User: The target is Pseudomonas sporulation initiation phosphotransferase F.

Target sequence: MFKQLPGPRDSVGRAHLMPTILIIDDEYLIADILSFALEDEGFQTVVAGSGSKALDILDRERPDLIITDFMMPGMTGLELAESIKAREMYTSTPIMLMSGAQAYMGAERPDLFDEVIEKPFDIDQVIDKIHALFQARL

Starting binder sequence: SMFEFLLRFFEKVVRYGQHAARHQVEQGLKAGREGEAETRRKARENLRAFLREGIDAAVAVARASGTVDPAELRAALEARMEEVLS

A model of the two together, with the target as the first chain:
Amino acid sequence: MFKQLPGPRDSVGRAHLMPTILIIDDEYLIADILSFALEDEGFQTVVAGSGSKALDILDRERPDLIITDFMMPGMTGLELAESIKAREMYTSTPIMLMSGAQAYMGAERPDLFDEVIEKPFDIDQVIDKIHALFQARL
Amino acid sequence: SMFEFLLRFFEKVVRYGQHAARHQVEQGLKAGREGEAETRRKARENLRAFLREGIDAAVAVARASGTVDPAELRAALEARMEEVLS
Repeated sequence: MFKQLPGPRDSVGRAHLMPTILIIDDEYLIADILSFALEDEGFQTVVAGSGSKALDILDRERPDLIITDFMMPGMTGLELAESIKAREMYTSTPIMLMSGAQAYMGAERPDLFDEVIEKPFDIDQVIDKIHALFQARL
Repeated sequence: SMFEFLLRFFEKVVRYGQHAARHQVEQGLKAGREGEAETRRKARENLRAFLREGIDAAVAVARASGTVDPAELRAALEARMEEVLS
């Protein structure tokens, strides 16, 4: 079965000055909708279907913001965020948690998560929060 | 609008699905293990399943947004899917 849609960046190797957002979610079509919306806003996106895949990508893509789901096979979004923040180059990188029933766990770790978004999420709200996070770091 | 955005997203799903279906048919005919009709039938079944996953995802986003009637969106996307598969 088809796994995920190619992003706009895949076809052209486009501009590198736009912020890059790593989206980590095993629900690939939901992640692709979010990716599509963020690229409409002028961001570059990379999608990873698992925490282990995301960790492999981090050195290659150097994202400026990370969005992770909480419940993923093999590694939770909490465990992933801990691994990311253990890397010196990512200690200041904003991490957003998308979570259903476990959203309160993200709110208890402001050292890891700069935003916590309850699923099901409102795409426009997510976009607004992403813009705010980038503005706060100017 | 969110409705127009989700329609545009679904067109991306359609284009990708059609490309993958054509590739599947090409590979199946090259392998020669099944007749052409059966190869095309399997690709069409896979395309339908993929498009339905795309519809379900778009409708879930519409429901969460609160600005799009999910039933209206689903009806529009399913009509588009049947057009593609016809």

Advisor: All structures and binding effects here are computed, not measured.

User: In the first round, is the effect of binder changes A58W+V61L on affinity positive, negative, or null?

Advisor: Negative, by prediction. Binder V61 rests against target I33 and I123, while A58 grazes that same I33. Larger side chains may crowd this patch, but the variant has no reliable pose to show it.

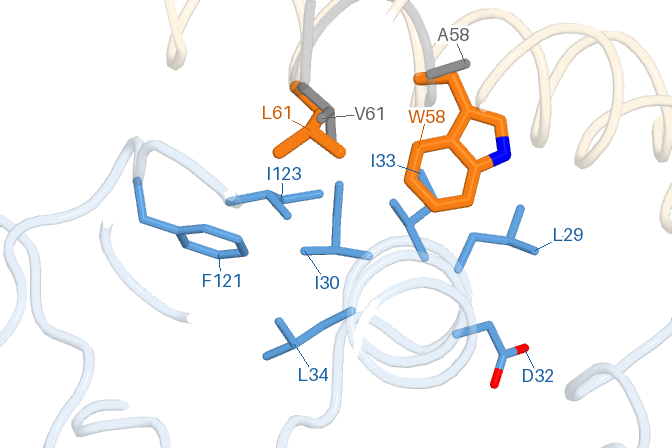
A58W+V61L, with old side chains gray, new ones orange, and target residues including I33 and I123 blue. Dashes in these pictures mark polar contacts in a single prediction; the text counts only contacts that most of the models share.

User: With F9I+A64K, would the complex be more or less stable?

Advisor: Less stable than the start, as modelled. Binder F9 lies against target L5, D32, I33 and F36, and binder A64 meets target P120. The new contacts are uncertain, though losing the broad ring could cost packing.

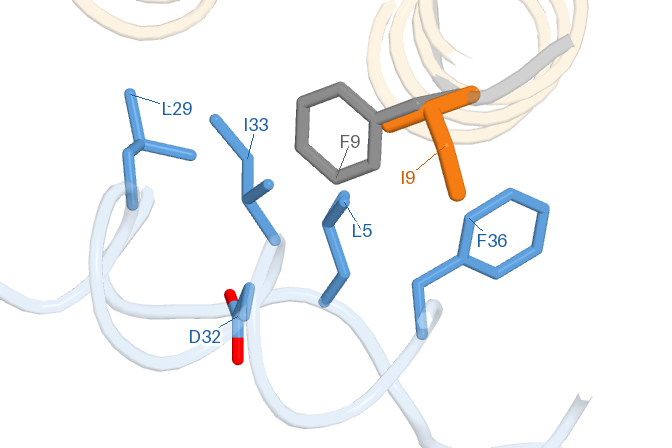
F9I with target L5, D32, I33 and F36.

User: I only have budget for improvements. Does F5R+V61K qualify?

Advisor: It doesn't; predicted binding is about flat, so the starting design stays. Binder F5 covers target I33, F36 and A37, whereas arginine keeps only F36. The binder sits differently, with its K61 trading valine's nonpolar contacts for a salt bridge to target D40, which may compensate.

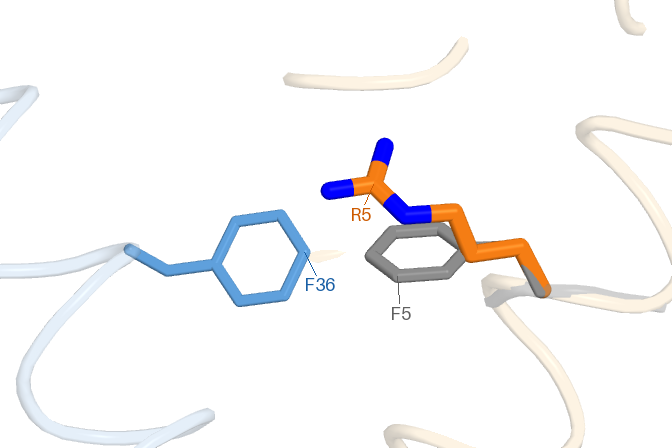
F5R with target F36.

User: Give me a call on F9Y+Q27E: keep, cut, or indifferent?

Advisor: Keep; predicted binding improves, making this the best design so far. Binder Y9 retains ring contacts with target D32, I33 and F36 and adds a hydrogen bond to D32, which also gains a salt bridge from binder K12. Binder position 27 makes no lasting contact either way, so tyrosine is the likelier cause, though it isn't tested alone.

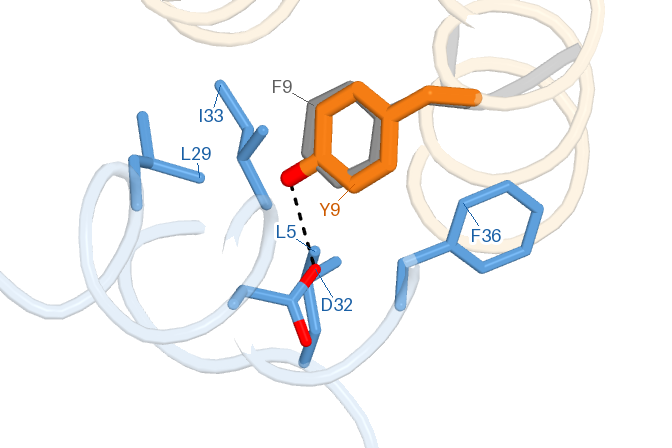
F9Y with target D32, I33 and F36.

User: On that design, is A20L+N46F+L47I positive, negative, or null?

Advisor: Negative for predicted affinity. Binder A20 and N46 touch target F2, and binder L47 brushes it. None of their replacements holds a contact, and a new one between binder F5 and target I123 apparently cannot make up the difference.

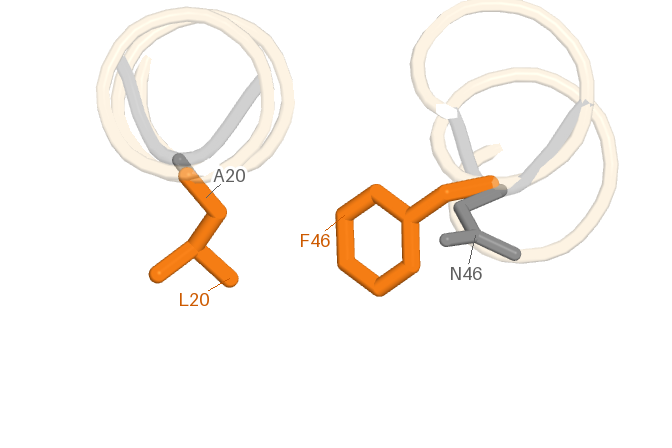
A20L+N46F on the binder.

User: Would A20Y+G54M make the complex more or less stable?

Advisor: Much less stable, in the prediction. Binder A20 adjoins target F2, and binder G54 skims target L29. Bulky replacements might not fit, but their placement is too uncertain to tell.

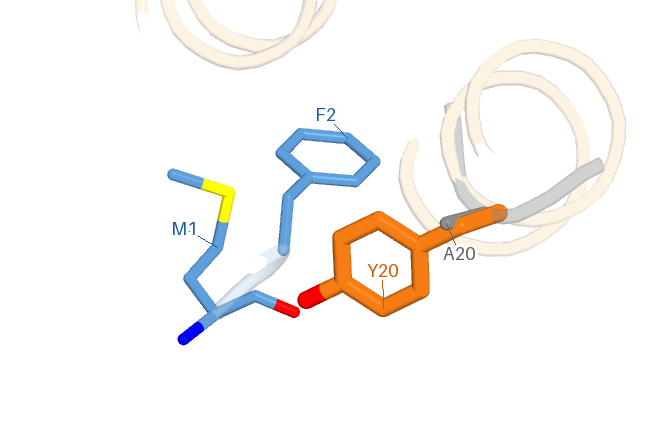
A20Y with target M1 and F2.

User: Does Y9F+K12Y+A64E earn a place in my budget?

Advisor: It doesn't; computed binding goes down. No dependable pose emerges, but the changes remove the hydroxyl and positive charge that engage target D32, a plausible cost. They also put an acid where alanine meets target P120.

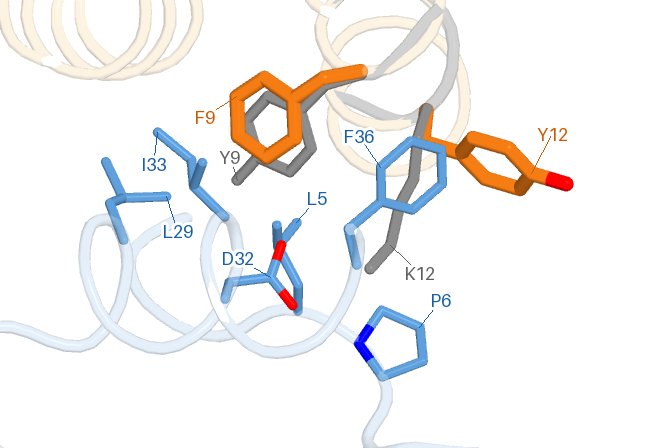
Y9F+K12Y with target L5, D32, I33 and F36.

User: Keep, cut, or indifferent on N46G+V61K?

Advisor: Cut; predicted binding worsens. Glycine removes the side chain touching target F2, and lysine puts a charge where valine meets target I33 and I123. The pose is unresolved, and since V61K is tolerated alongside F5R, lysine alone can't be blamed.

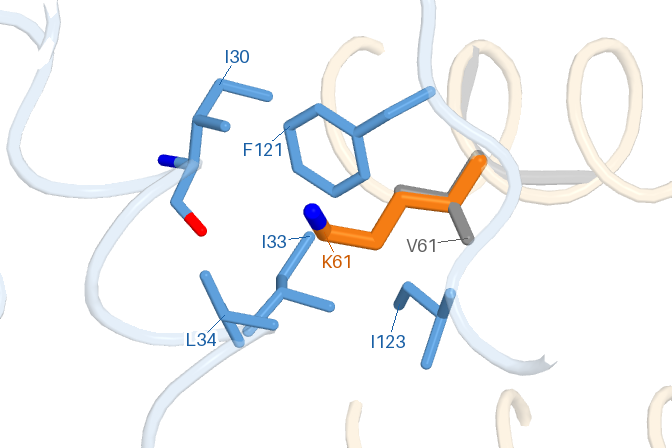
V61K with target I33, F121 and I123.

User: Is the effect of F5L+Y16V+S65Y positive, negative, or null?

Advisor: Strongly negative, as computed. Binder F5 covers target I33, F36 and A37; binder Y16 lies along target Q4, L5 and P6, hydrogen bonding to the Q4 backbone; binder S65 just reaches target D122. Losing two rings may strip away packing, although the new arrangement is unclear.

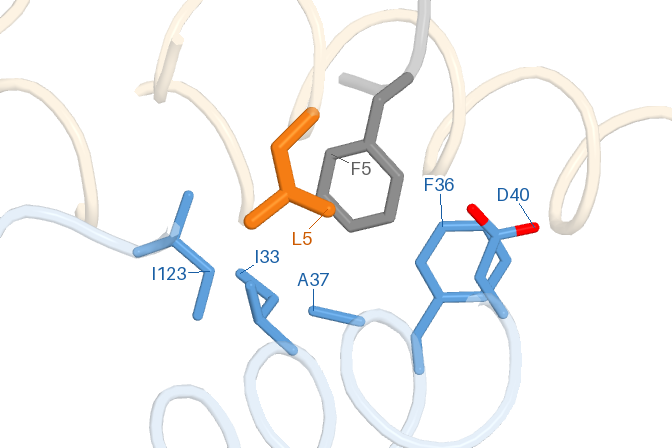
F5L with target I33, F36 and A37.

User: If Y9W+T39V+R52E went in, would the complex be more or less stable?

Advisor: Far more stable, by prediction, and this becomes the best design so far. Like tyrosine, binder W9 hydrogen bonds to target D32 and presses against target I33 and F36, but it also reaches target L29. Its larger ring with an NH donor seems well suited to a greasy patch beside an acid. Binder positions 39 and 52 have no persistent contacts before or after, though they could contribute indirectly.

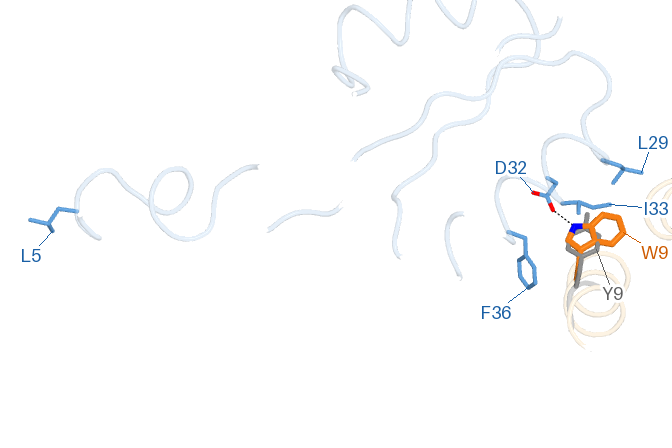
Y9W with target L29, D32, I33 and F36.

User: Building on that, does R8M+A64K qualify for the budget?

Advisor: It doesn't; expected binding drops sharply. Binder M8 keeps arginine's contact with target F36 but loses its salt bridge to target D40, and binder F5 leaves target I33. Binder K64 extends beyond target P120 to F121 and D122, apparently without offsetting those losses.

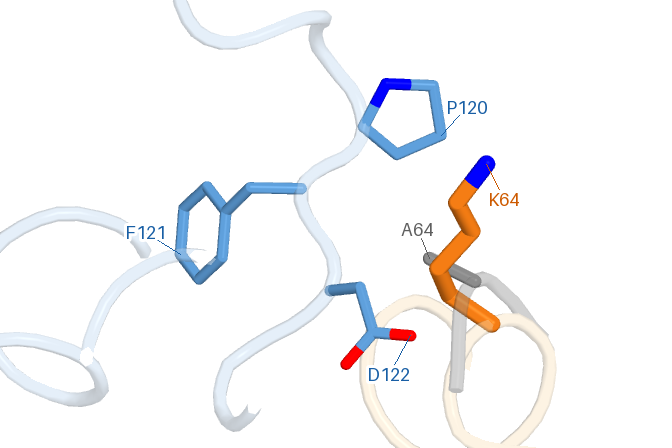
A64K with target P120, F121 and D122.

User: What's your call on L6I+F50M+S65H?

Advisor: Cut; modelled binding is much worse. In the best design so far, binder F50 leans on target Y28 and L29, and binder L6 grazes target I33. Both replacements lose touch, which probably outweighs a new hydrogen bond from binder H65 to target D124.

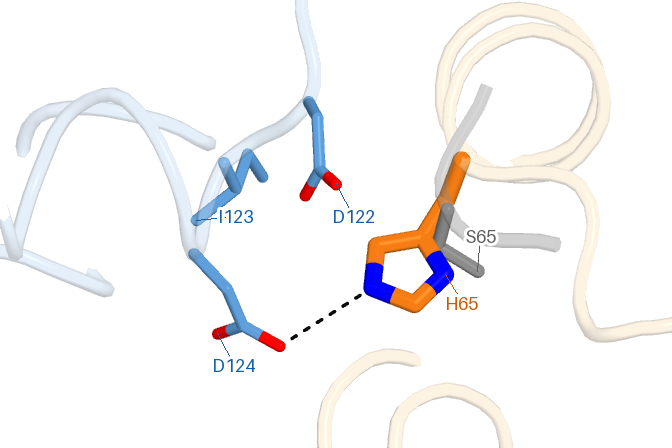
S65H with target D122, I123 and D124.

User: Is F5K+W9F+K12Y positive, negative, or null for affinity?

Advisor: Very negative, in the prediction, with no trustworthy pose. Binder W9 and K12 both bond to target D32, while binder F5 now spans target I33, F36, A37 and I123. Disturbing polar and nonpolar contacts together could explain the drop.

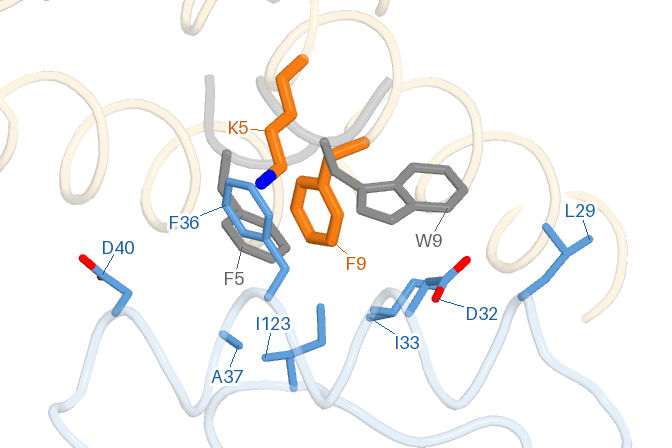
F5K+W9F with target D32, I33, F36 and I123.

User: Would F5I+K12I leave the complex more or less stable?

Advisor: Far less stable, as modelled. Isoleucine cannot reproduce binder K12's salt bridge to target D32, and it may cover target I33 and F36 less fully than binder F5 does. Where the new side chains settle is uncertain.

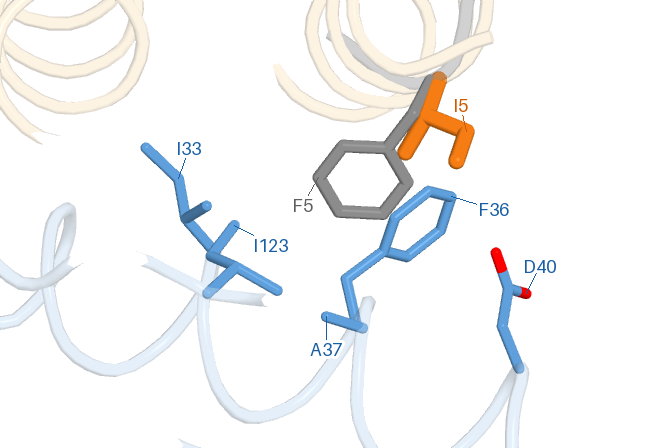
F5I with target I33, F36, A37 and I123.

User: Is F5R+W9F worth my budget?

Advisor: No; predicted binding falls steeply, and no clear pose appears. Binder position 5 loses its ring on the nonpolar patch, and position 9 can no longer hydrogen bond to target D32. The earlier, neutral F5R round also has binder K61, whose salt bridge is unavailable here.

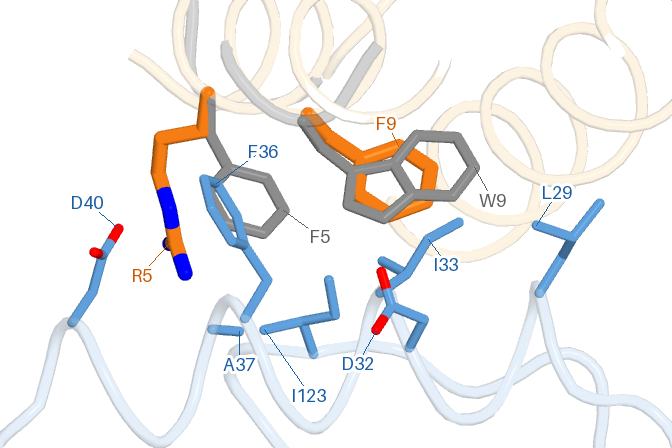
F5R+W9F with target L29, D32, I33 and F36.

User: Keep, cut, or indifferent on F50D+V61F?

Advisor: Cut; computed binding worsens greatly. Binder F61 adds target I30 and F121 to valine's contacts, and binder E53 settles against target L29, but binder D50 loses the ring's hold on target Y28 and L29. As in the F50M round, that suggests the ring matters, though neither round isolates it.

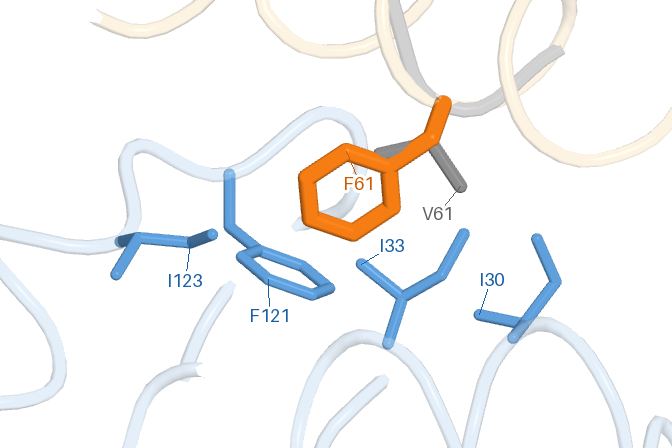
V61F with target I30, I33, F121 and I123.

User: Is the effect of W9Y+E53M positive, negative, or null?

Advisor: Strongly negative, by prediction. Binder Y9 preserves the hydrogen bond to target D32 but gives up target L29. Binder M53 meets that leucine more fully than glutamate does, yet seemingly cannot stand in for tryptophan; it may also carry its own cost.

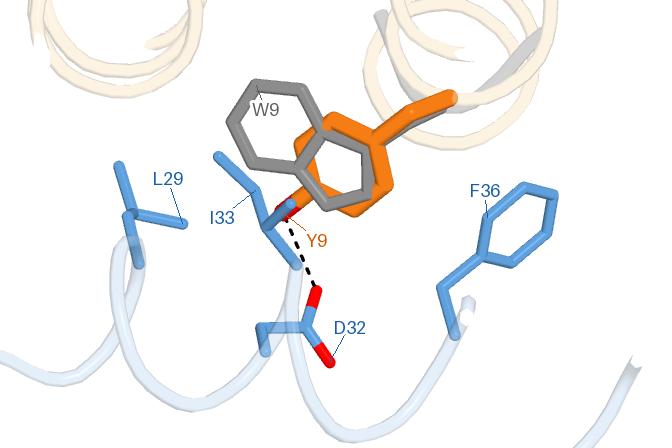
W9Y with target L29, D32, I33 and F36.

User: Which design is best overall?

Advisor: The one carrying F9W+Q27E+T39V+R52E. It is predicted to bind far better than the start, with a confidently modelled interface.

Final sequence: SMFEFLLRWFEKVVRYGQHAARHQVEEGLKAGREGEAEVRRKARENLRAFLEEGIDAAVAVARASGTVDPAELRAALEARMEEVLS

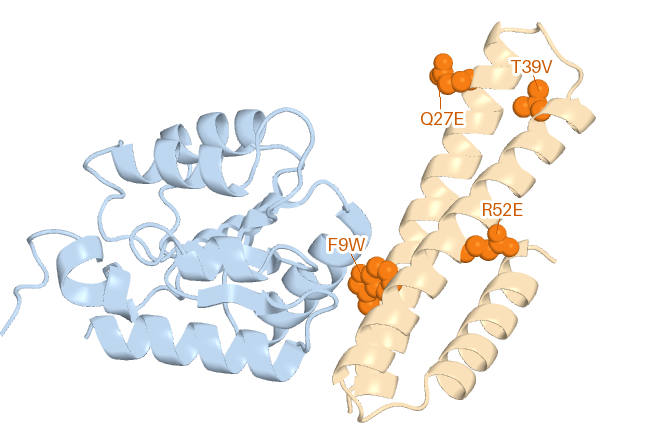
The whole final complex, with the target pale blue, the binder pale orange, and side chains that differ from the start as orange spheres.

User: What does this target want from a binder?

Advisor: The predictions favor nonpolar cover over target L29, I33, F36 and I123, with partners for the nearby acids. On the binder's first helix, that means aromatic F5, a large hydrogen-bonding ring at W9, and positive R8 and K12 facing target D40 and D32, respectively. On its second helix, they favor aromatic F50 against target Y28 and L29, with compact, nonpolar A57, V61 and A64 completing the surface.

They generally disfavor replacing those rings with smaller or charged side chains, removing the salt bridges, or adding bulk at the small positions, even when new contacts appear. Because every round combines changes, each position's preference remains an inference.